# Designing a minibinder for an Aeromonas formyltransferase family protein

The target, an Aeromonas formyltransferase family protein or one domain of it: MSLLDGVVLLCAQTARSAAYVQALIDKGLRPQGVIVFGSRANIPSSPRDLVVRTLPWFCPDLSIQVEDSLKAADWPFVTVEERALDSEALLSCLEVLSPSLLVYSGYGGQLVPDVVLNMTRVLHIHSGLLPRYRGSTTLYHEILEHNGCAASAILLAQTIDTGPLIASREYPMPPSGMDVDYLYDNLIRADLLTAVLAHYHVTGQLPSSQPQKELMPAYFVIHPVLKHLALKKVDSHRGSS

The starting binder, 72 residues long: DEDEDEDFEYLMDLLKKLEKADGDKDGIKKILKELAEYLIKAYEEMKDDGDNEYKRRFYKQQIKLIKHLMNN

Modelled complex:
Amino acid sequence: MSLLDGVVLLCAQTARSAAYVQALIDKGLRPQGVIVFGSRANIPSSPRDLVVRTLPWFCPDLSIQVEDSLKAADWPFVTVEERALDSEALLSCLEVLSPSLLVYSGYGGQLVPDVVLNMTRVLHIHSGLLPRYRGSTTLYHEILEHNGCAASAILLAQTIDTGPLIASREYPMPPSGMDVDYLYDNLIRADLLTAVLAHYHVTGQLPSSQPQKELMPAYFVIHPVLKHLALKKVDSHRGSS
Amino acid sequence: DEDEDEDFEYLMDLLKKLEKADGDKDGIKKILKELAEYLIKAYEEMKDDGDNEYKRRFYKQQIKLIKHLMNN
């Protein structure tokens, strides 16, 4: 079990946070602190996915709730009921924990406010190869245009997906039949997160960052017909079947 | 209300066609052309004002992406 000095995980009761927590536990990478924010009533009742363990990376069990994973691992955590990231309760928790690195896993589409960005470095894992695939639902745009996926680790800045690039990794298209939105998207993010934090543990530093020099237009949320086309590509490709 | 019902029925029709076109590159291109024409018509009918700014930019991006996919 490796303690990640100065690292705080800021997570919500979401599939992404469940994947992150489970992956960190699996790799024995314990954050110095964990904050779980937002309403427990907002955790979607996910169907029980039959988890196909055909990949060389850790595959989370999304039927396990974030807090249950933390309790089973004996990882202490603080709860904040407010969903807003600039709430007095959340900011007080951050002041007490005093992270040197905050790993962010909030709700979809939620932006980290400047007050948090001014307190600490904030690590975010984006599902898409930056700088090209910035914006919304970029996993599907990348599947459509390049028959592949990627994850990018950045330090957050005020403009979405434009902060310094810490690391990236290309991934194959999801196996045919795998849930893309909740399972595959989150497992590639979790894989890259554990690689970044393992490097941080061994060296005491994040991987070397590079400014993103190109200004790329952000993708909007994908049109439903185009999303369906992307899913058809996933189910019909012969890569991992 | 009637326009929204027609849009939903149109969308469902395209999704059914796409399901049947699995592996048919020419069929998929025809479906994409149909979608592009539909979005172009909706974009051109939409007033160019602040109330429609986000929706117009969304349509413009989707039309550009569809044209790219049809040509590659």

The target's site comprises a loop, A218 to H223, the helix from P224 onward, and helical residues around L144 and E145. Below, positions up to 72 belong to the binder and higher ones to the target. All structures and outcomes here are computed, and none has been confirmed by experiment. Each round mutates the running best, initially the starting binder, and is compared with it.

## 1. Q62Y

Q62, in helix 3, contacts target H223 and hydrogen-bonds to its backbone. What does tyrosine do here?

Prediction: Binding is reduced. Y62 touches I222, H223 and L226, but bonds to the backbone of V221 instead. The H223 bond may matter more than the added packing.

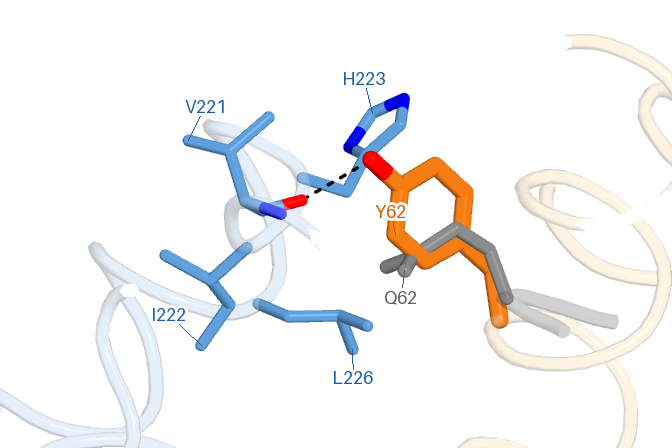
Q62Y beside target V221, I222, H223 and L226, with the old side chain gray, the new one orange and target residues blue. Dashes in these pictures mark polar contacts in a single prediction; the discussion ignores those that don't recur across predictions.

## 2. E19L

E19, in helix 1, forms a salt bridge with target K232. How does leucine compare?

Prediction: The mutation is expected to reduce affinity. No reliable bound structure emerges, but leucine cannot pair with lysine's charge, a likely cause.

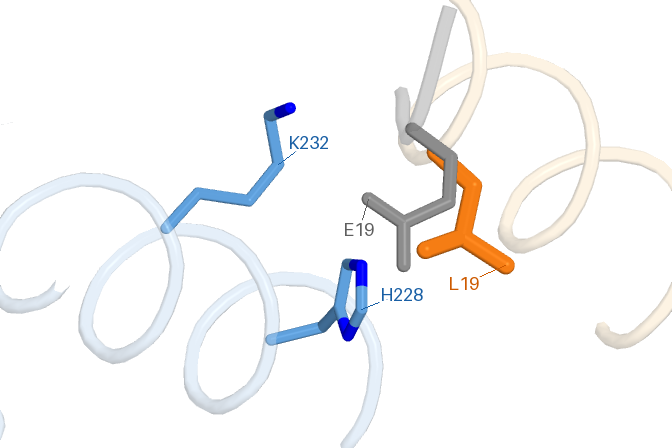
E19L near target H228 and K232.

## 3. L32K

L32, in helix 2, rests against target L229. What follows from placing lysine there?

Prediction: The binder is much less likely to bind, by the model, and its placement is uncertain. A charge probably suits this leucine-to-leucine contact poorly.

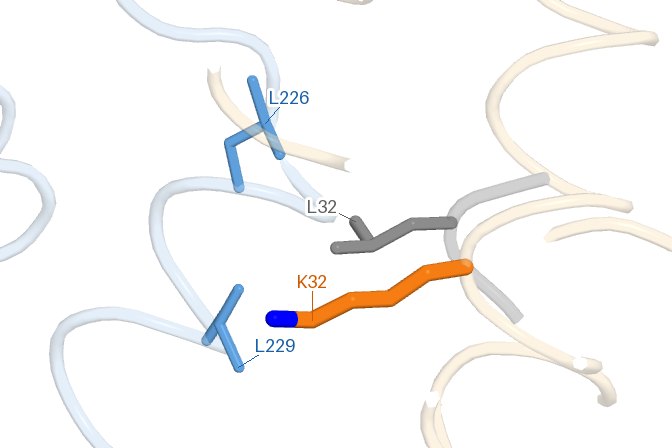
L32K, overlaid on the earlier design's pose, with target L226 and L229.

## 4. Q61V

Q61, in helix 3, hydrogen-bonds to the backbone of target A218 and F220 and lies against Y219 and F220. How does valine fare?

Prediction: Binding is reduced, with no dependable pose. Valine is shorter and lacks the amide, so presumably cannot grip the loop's backbone.

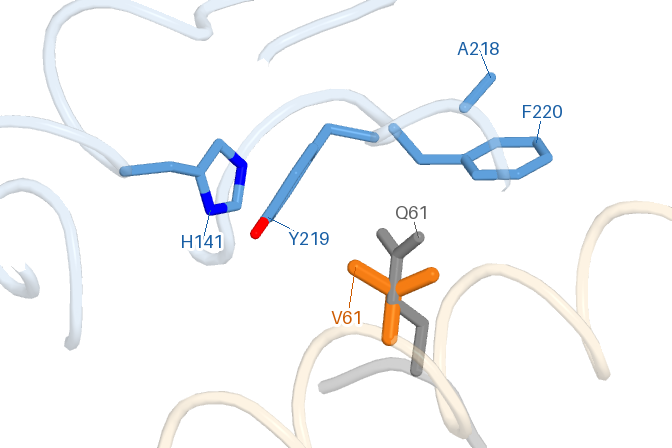
Q61V near target A218, Y219 and F220.

## 5. E19I

What happens when isoleucine replaces E19, the salt-bridge partner of target K232?

Prediction: This variant binds more weakly in the model, again without a trustworthy structure. Two differently shaped hydrophobic residues give the same result, suggesting that the missing carboxylate is responsible.

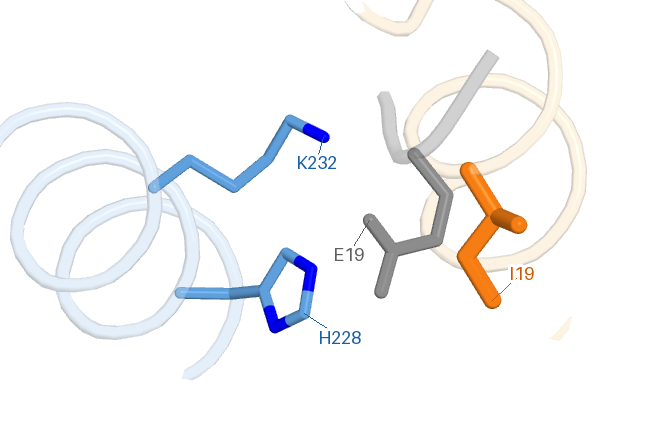
E19I near target H228 and K232.

## 6. I66W

I66, in helix 3, sits against target L226. What is the effect of tryptophan?

Prediction: Expected affinity falls sharply, and the model cannot place the binder with confidence. The large indole may not fit the space isoleucine occupies.

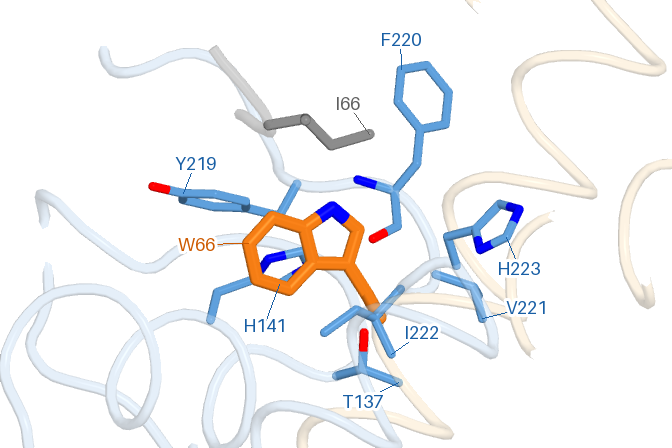
I66W, overlaid on the earlier design's pose, with target H141 and Y219 through H223.

## 7. Q62H + I66L

Q62 bonds to the target's H223 backbone, and I66 touches L226. What do histidine and leucine do together?

Prediction: Binding is essentially unchanged. H62 keeps the backbone bond and also reaches I222, while L66 still meets L226. Both mutations could be neutral, or they could cancel. The starting binder remains the running best.

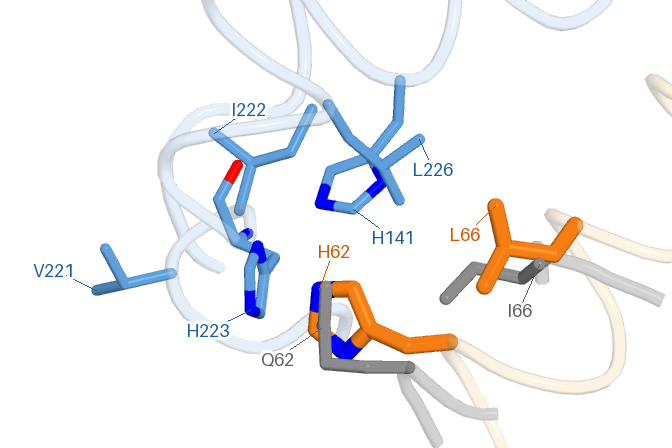
Q62H + I66L with target I222, H223 and L226.

## 8. L14Y + L18M

In helix 1, L14 contacts target V225, and L18 contacts H228 and L229. How do tyrosine and methionine compare?

Prediction: The binder is about as likely to bind as before, by the model. Y14 only grazes V225, and M18 keeps H228 but leaves L229. These positions seem to have some latitude, though the pair is not kept.

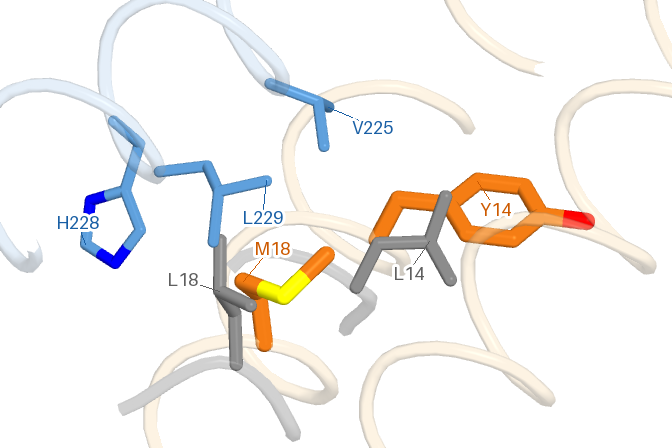
L14Y + L18M with target V225, H228 and L229.

## 9. L39F

L39, in helix 2, only brushes target H223. What does phenylalanine change?

Prediction: Expected affinity holds steady. F39 settles against H223, but L32 loses L229, L35 loses H223, and Q62 loses its backbone bond. Gains and losses plausibly balance, and the mutation is dropped.

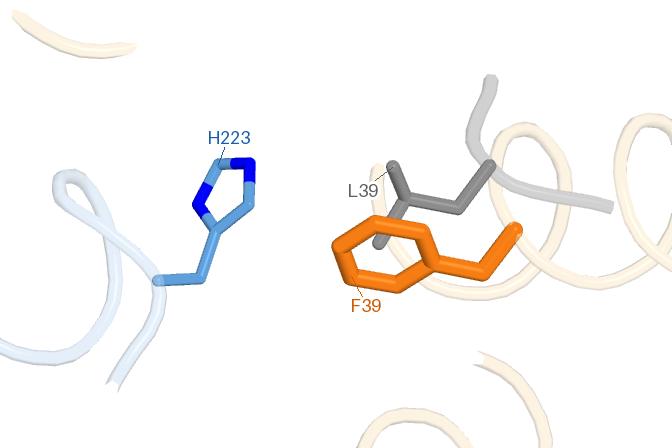
L39F beside target H223.

## 10. Q62H

Q62 contacts target H223 and bonds to its backbone. What does histidine do on its own?

Prediction: Binding is improved, and Q62H enters the running best. H62 retains both interactions and adds I222, although H68 leaves E145. Histidine apparently supplies a ring for packing while preserving the bond that tyrosine loses. Comparison with round 7 suggests that I66L offsets this gain.

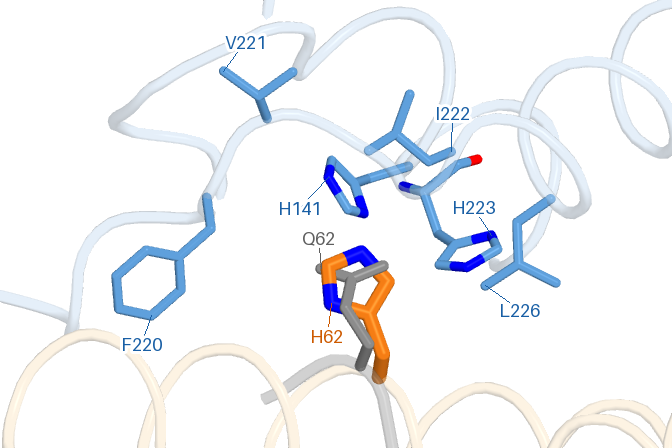
Q62H with target I222, H223 and L226.

## 11. Q61M + H62E

Q61 bonds to the target backbone at A218 and F220, while H62 bonds at H223 and touches I222. How do methionine and glutamate fare?

Prediction: The variant binds far more weakly in the model, with no credible pose. Methionine lacks the amide, and charged glutamate cannot donate a side-chain hydrogen bond. Either or both could undo the hold on the loop.

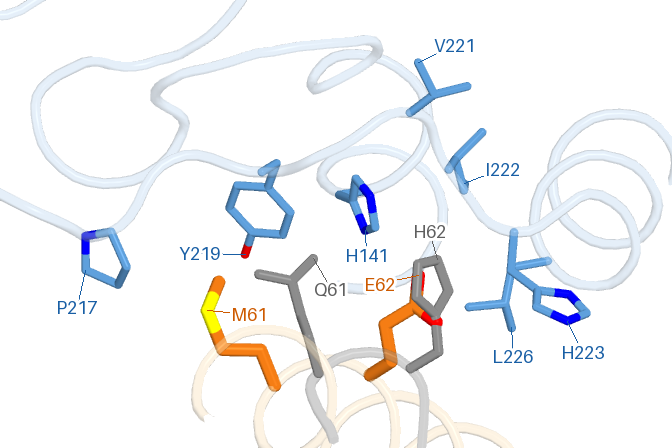
Q61M + H62E near target Y219, V221, I222 and H223.

## 12. I28V + L32F

In helix 2, I28 lies at the fringe of target L229, while L32 presses against it. What comes of shrinking the first and enlarging the second?

Prediction: The pair is expected to reduce affinity greatly, and the bound structure is uncertain. Together with L32K, this hints that position 32 needs leucine's shape as well as its hydrophobicity, but I28V may contribute.

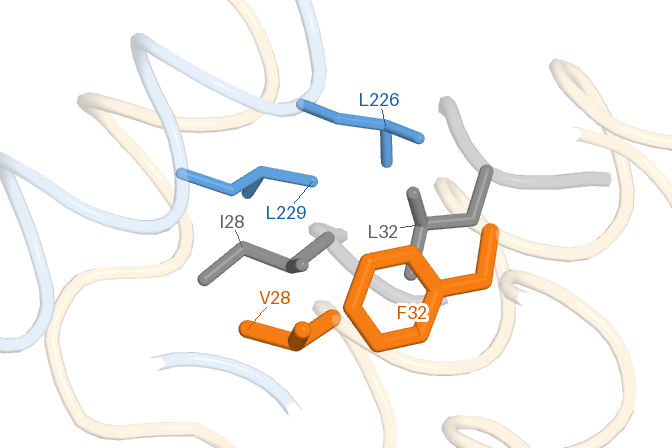
I28V + L32F near target L226 and L229.

## 13. L65G

L65, in helix 3, lies against target E145 and L226. What does glycine do?

Prediction: Binding is strongly reduced, and no pose is reliable. Glycine removes a side chain bridging two target helices, and may also destabilize the binder's own helix.

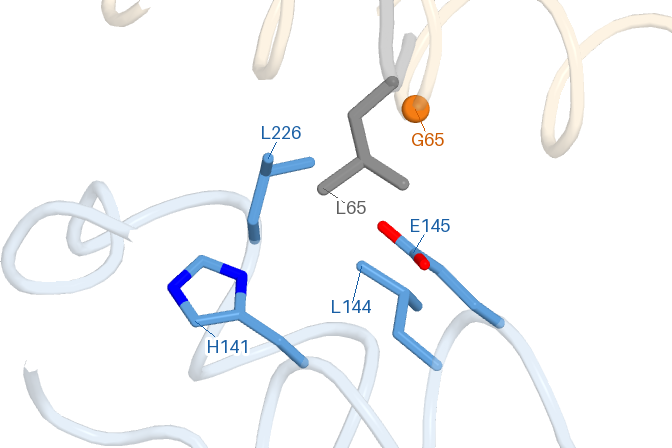
L65G near target L144, E145 and L226.

## 14. F58W

In the running best, F58 of helix 3 contacts target F220. How does tryptophan compare?

Prediction: The binder is much more likely to bind, by the model, and F58W joins Q62H. W58 spans F220 and H223 and hydrogen-bonds to the V221 backbone. The indole's broader face and its NH donor, which phenylalanine lacks, probably explain the gain.

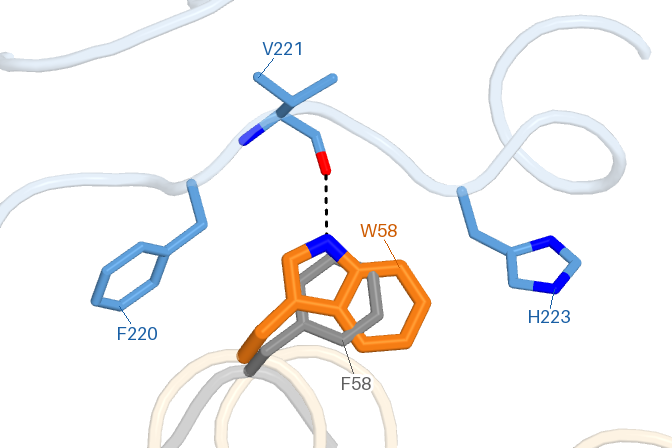
F58W with target F220, V221 and H223.

## 15. L35E

L35, in helix 2, touches target H223, V225 and L226. What is the effect of glutamate?

Prediction: Binding is about the same, so L35 stays. E35 gives up V225 and L226 but keeps H223 and hydrogen-bonds to it, perhaps in compensation. Elsewhere, L18 shifts from L229 and K232 to V225, and E19 loses a hydrogen bond to H228.

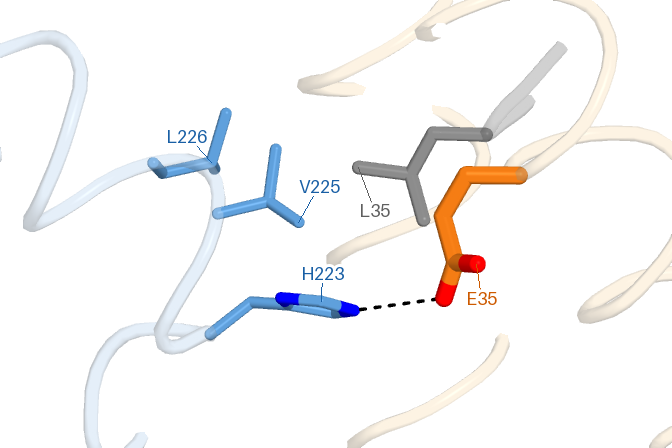
L35E with target H223, V225 and L226.

## 16. F8M + L15M

In helix 1, F8 has no consistent target contact, while L15 meets V225 and H228. What do two methionines change?

Prediction: The variant binds more tightly in the model, and both mutations are kept. M8 still has no consistent contact, whereas M15 adds P224 and a backbone hydrogen bond with H228. L11 gains H223 and E19 adds packing against K232, while L18 loses K232 and D22 loses its salt bridge to it. Methionine's flexible reach at 15 is a plausible cause, but neither mutation is tested alone.

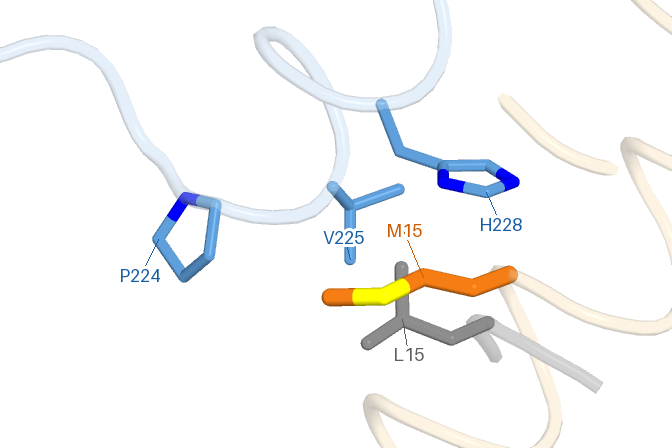
L15M with target P224, V225 and H228.

## The resulting binder

The best design carries F8M + L15M + F58W + Q62H: DEDEDEDMEYLMDLMKKLEKADGDKDGIKKILKELAEYLIKAYEEMKDDGDNEYKRRWYKQHIKLIKHLMNN

It is predicted to bind far more tightly than the starting binder, with a confidently modelled interface.

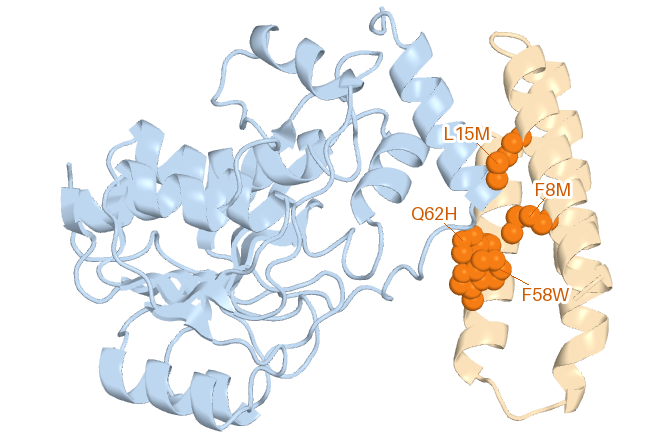
The final complex, with the target pale blue, the binder pale orange and side chains that differ from the start as orange spheres.

## What this target wants

Along the target's A218–H223 loop, the predictions favor binder side chains that both pack and hydrogen-bond to the backbone: tryptophan at 58, glutamine at 61 and histidine at 62. On the neighboring helices, they favor aliphatic residues: L32 against L229, L65 between E145 and L226, and I66 against L226. Helix 1 fares best with glutamate at 19 facing K232, and with methionine at 15 over P224, V225 and H228, a choice tested only alongside M8. Positions 14, 18, 35 and 39 appear more forgiving.

The predictions argue against hydrophobic replacements at 19 or 61, tyrosine at 62, lysine at 32, glycine at 65 and tryptophan at 66, and against the pairs I28V + L32F and Q61M + H62E. Extra bulk seems to help mainly where it preserves or adds a hydrogen bond to the target's loop.